# Designing a minibinder for a plant peptidyl-prolyl cis-trans isomerase

Target, from Mesangiospermae (possibly a single domain): MTSSSSRSSSGGEKVTASHILIKHQGSRRKASWKDPEGHVISNTTKDAAVSQLKSLREDIVSGKAKFEDVAATHSDCSSAKRGGDLGPFGKGQMQKPFEEATYALKVGEISDIVETDSGVHIIKRTA

Starting binder: QEEEEMEREMEQLMRVMDNEDTLTEGGAERWMEELLQKYGPRALEEMRRMLRRYRRQLRNSPAYRRMRRLYRRYRRRLRQ

Predicted starting complex, target first:
């Protein structure tokens, strides 16, 4: 009857997160559901993508917009159709900068800009 | 109870295949192997059931086609 049970999990710890991805001309895949030919993405600098995502992040954290609505409208990831929801995942499954940023978040917290080979992200940890 | 958990995890695998922009290289295959280790042949049965359920809605999607190819690959391996 000790209170030391918090580390007795037999499986690896998973996190659950949503994200918003803005692709740019440096992204490893320069196409998305909203830009299938990649014309906009191929003409978007990384700096422009970061600036756009910072503005969207400010709208979210100020309460002007909901994360899920912004994701559905603006994210270049197919998860946009689910409000940015990626569902639960464990270590070793996502790109390393994405994984590290997500595990560093508290539940409910939204990350700063995270850069991966896919583009620039903000991440909301939901569990 | 075990069946519900397996169904949820299999649905997550389909989401993972649809989210190529966040996966590591080979991540979908690694995820499939983890499910087979955990649930054995029942994971393949659930994968088949899910492919049947979503065939009409998603049959032309790249994620559906990848999942179908993985199902066939691992079904063959299970039969040896």
């Amino acid at each position: 009857m000790t209170s030391s049970s918090s580390r007795s999990s037999s499986g690896g710890e998973k996190v659950t997160a949503s994200h918003i991805l803005i692709k740019h001309q440096g992204s490893r895949r320069k196409a998305s559901w909203k830009d299938p030919e990649g014309h906009v993405i191929s003409n978007t600098t990384k700096d422009a993508a970061v600036s756009q995502l910072k503005s969207l992040r400010e709208d979210i954290v100020s309460g002007k917009a909901k994360f899920e609505d912004v994701a559905a409208t603006h994210s270049d990831c197919s998860s946009a159709k689910r409000g940015g929801d990626l569902g639960p995942f464990g270590k070793g499954q996502m790109q390393k900068p994405f994984e590290e940023a997500t595990y560093a978040l508290k539940v409910g917290e939204i990350s700063d800009i995270v850069e991966t080979d896919s583009g620039v992200h903000i991440i909301k940890r939901t569990a | 109870q075990e069946e519900e958990e397996m169904e949820r995890e299999m649905e997550q695998l389909m989401r993972v295949m649809d989210n190529e922009d966040t996966l590591t290289e080979g991540g979908a295959e690694r995820w499939m192997e983890e499910l087979l280790q955990k649930y054995g042949p029942r994971a393949l049965e659930e994968m088949r059931r899910m492919l049947r359920r979503y065939r009409r809605q998603l049959r032309n999607s790249p994620a559906y086609r990848r999942m179908r190819r993985l199902y066939r690959r691992y079904r063959r391996r299970l039969r040896q």

All structures and outcomes here are computed predictions, and real binding may differ.

## Step 1: D to Q at position 21

Q: What does D to Q at position 21, in the binder's loop, do?

A: Predicted binding is reduced, with no reliable pose. D21 forms salt bridges with the target's K23 and R29, which neutral glutamine cannot. The starting design remains the reference, the best so far.

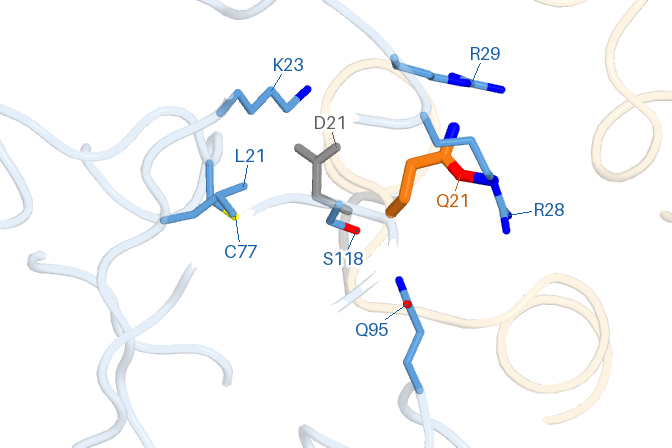
D to Q at position 21 near target K23 and R29, with the old side chain gray, the new orange and target residues blue. Each close-up shows one of several predicted models, with close polar atoms joined by dashes; some don't hold up in repeat predictions, and the text doesn't count them.

## Step 2: E to I at position 20

Q: What about its neighbor, E to I at position 20?

A: Predicted affinity is lower, and the pose uncertain. Isoleucine cannot replace E20's salt bridge to target R29, a likely reason. The reference stands.

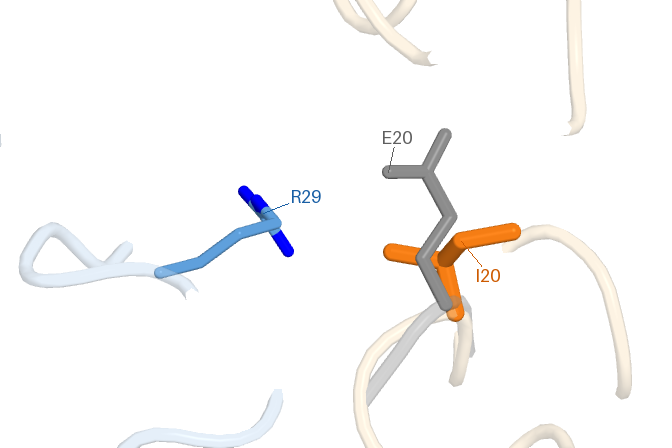
E to I at position 20 beside target R29.

## Step 3: R to Q at position 15

Q: Does R to Q at position 15, in the first helix, matter?

A: Predicted binding is essentially unchanged, so R15 stays. Glutamine removes a positive charge near target R82, but binder D18 loses its salt bridge to that residue, perhaps offsetting the relief.

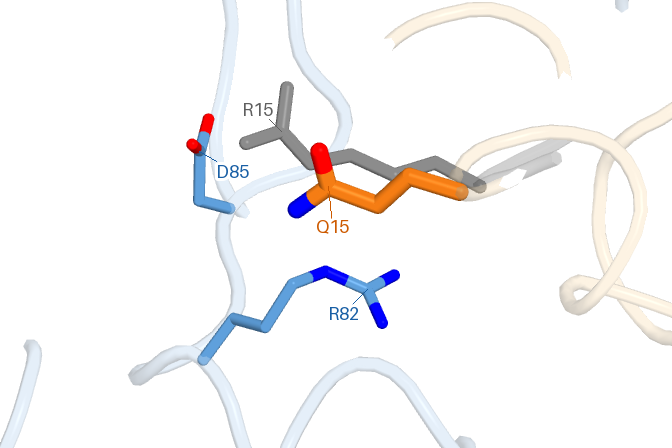
R to Q at position 15 with target R82 and D85.

## Step 4: D to E at position 18, T to I at position 22, E to V at position 34

Q: How do D to E at position 18 (first helix), T to I at position 22 (loop) and E to V at position 34 (second helix) fare?

A: The variant is expected to be a weaker binder and is dropped. In the reference, D18 holds target S78 and R82, T22 nestles against L86, M94 and F98, and E34 grazes Q93. No dependable pose emerges, and blame cannot be assigned.

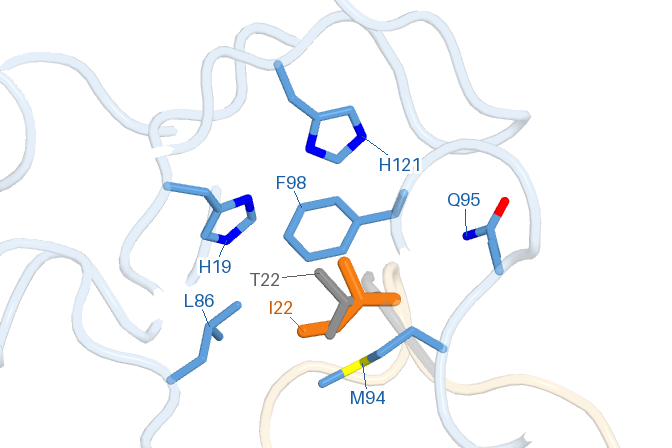
T to I at position 22 among target L86, M94 and F98.

## Step 5: W to Y at position 31

Q: What follows from W to Y at position 31, in the second helix?

A: Predicted binding is greatly improved, making this the reference. W31 rests on target F89 and Q93, whereas tyrosine only brushes Q93, and binder L23 now meets target M94. The smaller ring may let the loop settle, though the contacts hardly explain so large a gain.

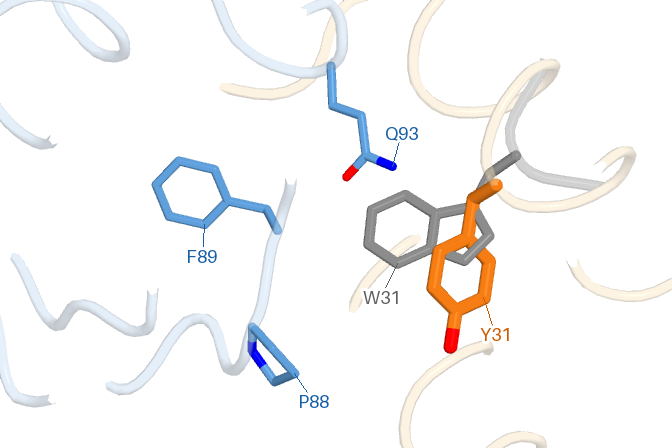
W to Y at position 31 near target F89 and Q93.

## Step 6: N to F at position 19, T to G at position 24, G to N at position 26

Q: Suppose the loop takes N to F at position 19, T to G at position 24 and G to N at position 26?

A: Predicted affinity is higher, and all three are carried forward. F19 lies against target S79 and L86, where N19 made only glancing contact. G24 keeps the backbone hydrogen bond to target Q93, and N26, like the glycine before it, skims G92. The added nonpolar contact may help, but no mutation is isolated.

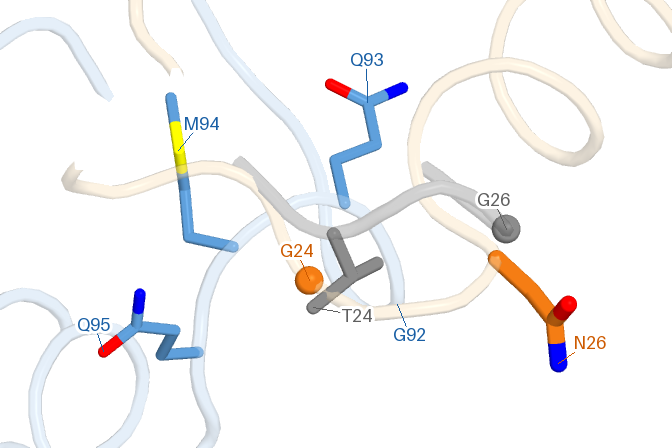
T to G at position 24 and G to N at position 26 beside target G92 and Q93.

## Step 7: F to M at position 19, D to E at position 21, Y to D at position 31

Q: What of F to M at position 19, D to E at position 21 and Y to D at position 31?

A: Predicted binding is sharply reduced, so the reference holds. M19 retains target L86 but loses S79, and D31 hydrogen-bonds to target Q93 instead of leaning on it. E21 keeps both salt bridges, so those alone are evidently insufficient.

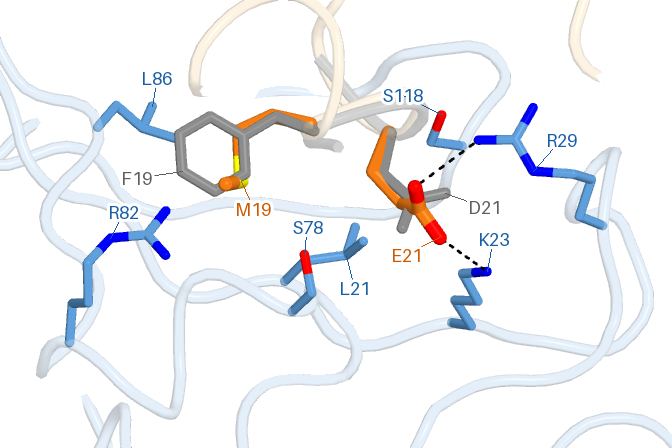
D to E at position 21 and F to M at position 19 with target K23, R29 and L86.

## Step 8: D to L at position 18, E to D at position 20, E to D at position 34

Q: How do D to L at position 18, E to D at position 20 and E to D at position 34 compare?

A: They are predicted to be very harmful and are discarded. L18 loses the hydrogen bonds to target S78, D20 pairs with R82 instead of R29, and D34 no longer bridges to K14. Shorter acids may not reach the original partners.

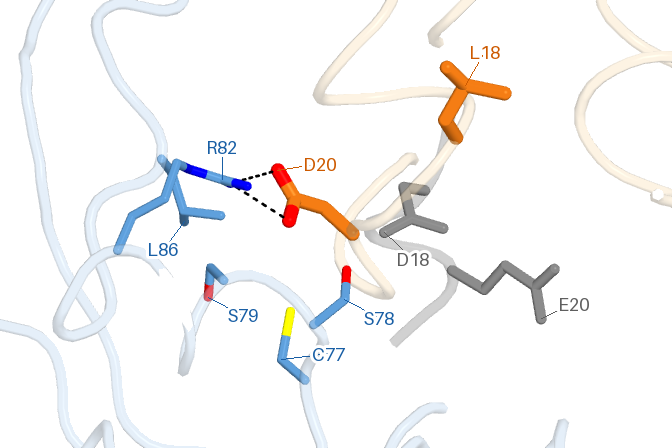
E to D at position 20 and D to L at position 18 near target S78 and R82, with the old binder laid onto the new pose.

## Step 9: D to G at position 18, E to W at position 34, Q to E at position 37

Q: And D to G at position 18, with E to W at position 34 and Q to E at position 37 in the second helix?

A: This set is expected to reduce affinity and is not kept. G18 gives up hydrogen bonding to target S78. W34 trades polar links to target K14 and Q93 for contact with S9, which position 37 loses. Any of these could contribute.

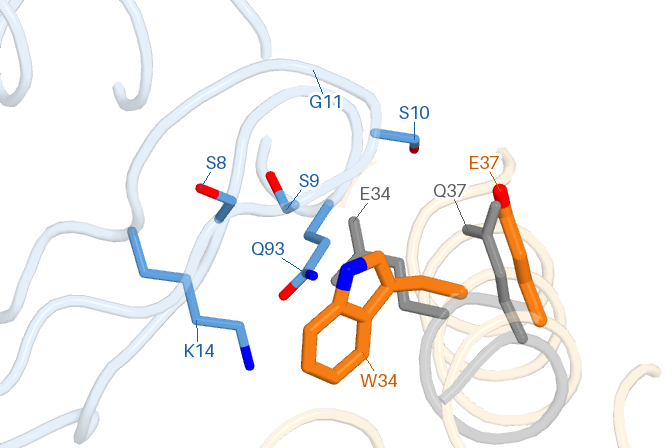
E to W at position 34 and Q to E at position 37 near target S9, K14 and Q93.

## Step 10: E to R at position 34

Q: What does E to R at position 34 do alone?

A: Predicted affinity is far lower, so E34 stays. A salt bridge to target K14 becomes a meeting of positive charges, and the hydrogen bond to Q93 disappears. Repulsion probably contributes.

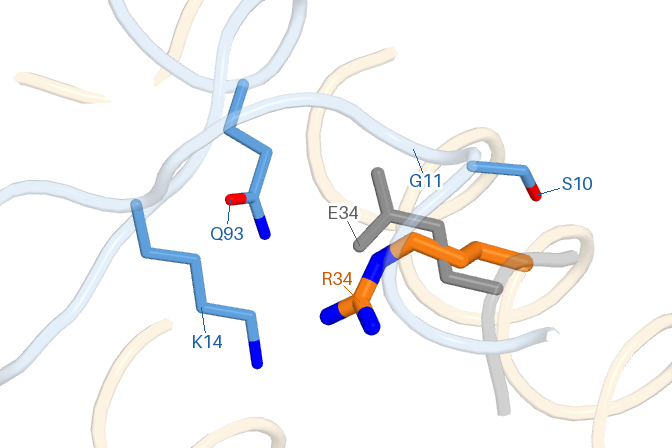
E to R at position 34 beside target K14 and Q93.

## Step 11: T to L at position 22

Q: How does the loop take T to L at position 22?

A: The mutation is predicted to be harmful and is set aside. Both residues contact target H19, L86 and F98 and share a backbone hydrogen bond with Q95. These contacts leave the drop unexplained, although leucine may be too bulky.

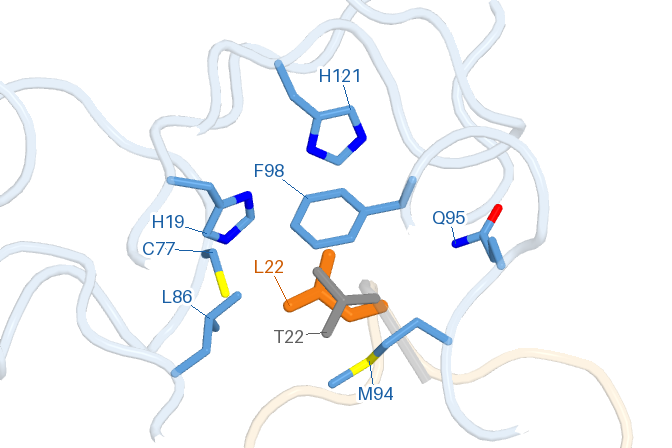
T to L at position 22 among target H19, L86 and F98.

## Step 12: F to Y at position 19, E to L at position 34, Q to T at position 37

Q: What comes of F to Y at position 19, E to L at position 34 and Q to T at position 37?

A: A much weaker binder is expected, leaving the reference in place. Y19 gains a hydrogen bond to target L86's backbone, but L34 cannot pair with K14 and T37 leaves S9. Binder E20 also loses its bridge to target R29. The polar losses may outweigh the gain.

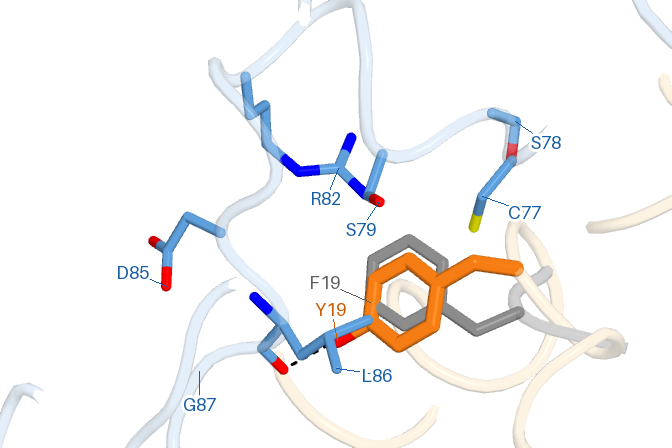
F to Y at position 19 with target C77, R82 and L86.

## Step 13: F to R at position 19, L to I at position 23, R to S at position 30

Q: Consider F to R at position 19, L to I at position 23 (loop) and R to S at position 30 (second helix): what happens?

A: Predicted binding is strongly reduced, and none is retained. R19 keeps target L86 but loses S79, position 23 remains peripheral, and S30 only grazes G92, where R30 rested. Binder D21 also loses its hydrogen bond to target Q95, suggesting a disturbed loop.

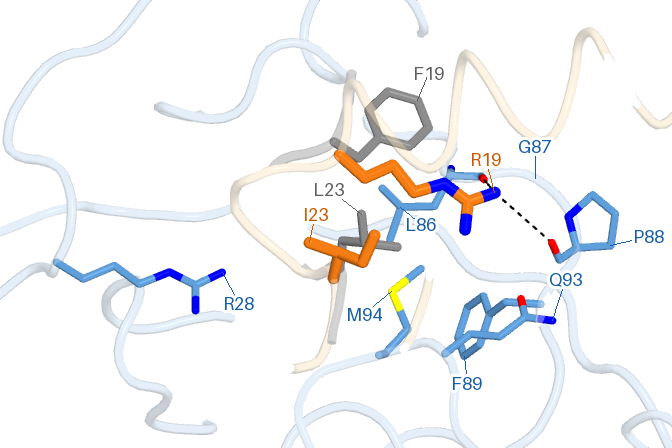
F to R at position 19 and L to I at position 23 near target L86 and M94.

## Step 14: G to F at position 24

Q: What is the effect of G to F at position 24?

A: Predicted affinity is much lower, with no trustworthy pose, so glycine stays. G24 binds target Q93 backbone to backbone, as threonine did earlier. A large ring may not fit so close.

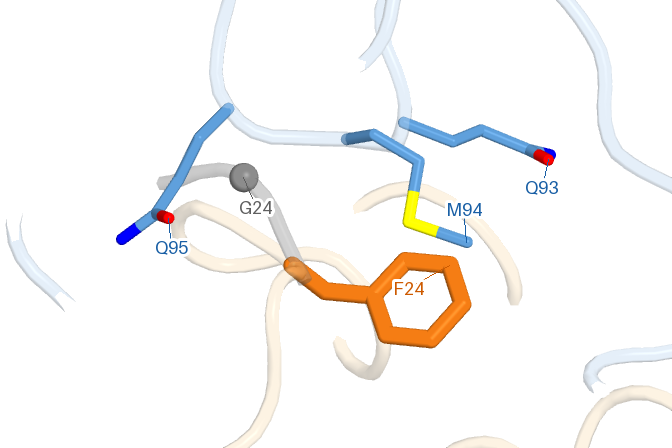
G to F at position 24 beside target Q93, M94 and Q95.

## Step 15: D to L at position 21, T to N at position 22, L to T at position 23

Q: What if the loop receives D to L at position 21, T to N at position 22 and L to T at position 23?

A: The combination is predicted to be very harmful and is dropped. Its pose is unresolved, but it removes the charge facing target K23 and R29 and puts an amide where threonine met nonpolar L86 and F98. Either could matter, as could changing the lightly engaged binder L23.

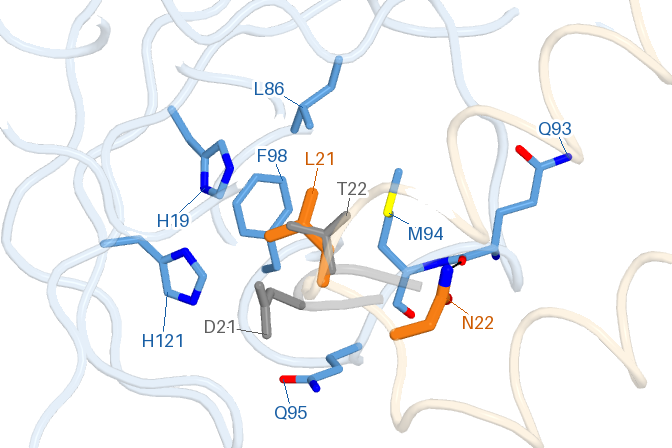
D to L at position 21 and T to N at position 22 near target L86, Q95 and F98.

## Step 16: V to L at position 16

Q: How does V to L at position 16, in the first helix, fare?

A: It is expected to enhance affinity and joins the reference. Valine has no lasting target contact, while the longer leucine lightly reaches L86, P88, Q93 and M94. Binder T22 also gains contact with target M94, suggesting a snugger nonpolar fit.

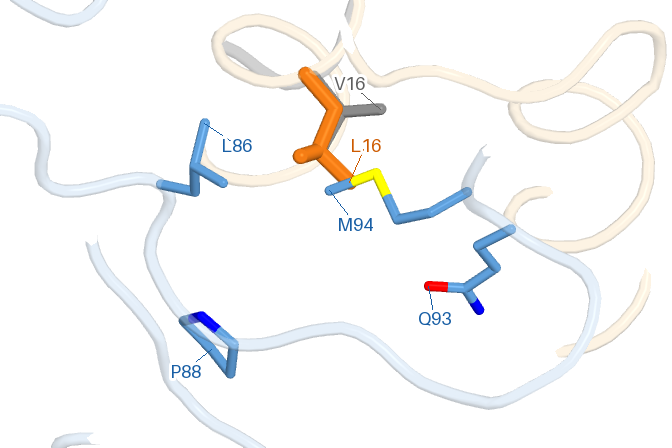
L replacing V at position 16, near target L86, P88, Q93 and M94.

## Step 17: T to K at position 22, L to M at position 23, Q to R at position 37

Q: What about T to K at position 22, L to M at position 23 and Q to R at position 37?

A: Predicted binding is greatly reduced, with no credible pose, and the reference stands. Binder L23 and Q37 have little or no target contact, so a charged lysine in T22's largely nonpolar pocket is the likeliest cause, though unproven.

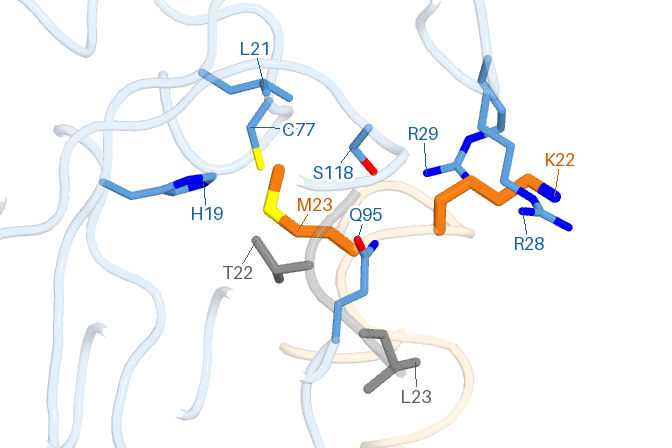
T to K at position 22 and L to M at position 23 near target H19 and Q95, with the variant laid onto the earlier design's pose.

## The best design and what the target wants

The best design, from step 16, is expected to bind far more strongly than the start: QEEEEMEREMEQLMRLMDFEDTLGENGAERYMEELLQKYGPRALEEMRRMLRRYRRQLRNSPAYRRMRRLYRRYRRRLRQ

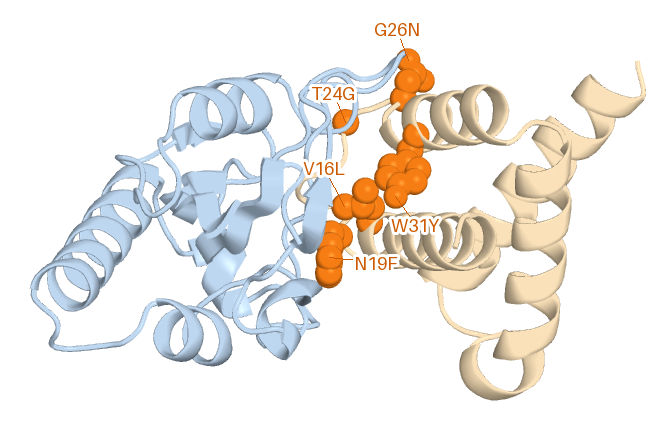
The final complex, target pale blue and binder pale orange, with side chains that differ from the start as orange spheres.

The predictions favor an acidic binder loop, with E20 facing target R29 and D21 bridging K23 and R29. Compact T22 suits the pocket of target H19, L86, M94 and F98, and the backbones of T22 and G24 bond to target Q95 and Q93. Around this core, they favor nonpolar L16 and F19 near target L86, Y31 over tryptophan beside Q93, D18 at S78 and E34 at K14. Binder Q12 also holds the target backbone at L86 and P88, though it is never varied.

The changes to avoid, by these predictions, are removing the charge at binder positions 20 or 21, adding bulk at 22 or 24, and placing a positive charge at 34.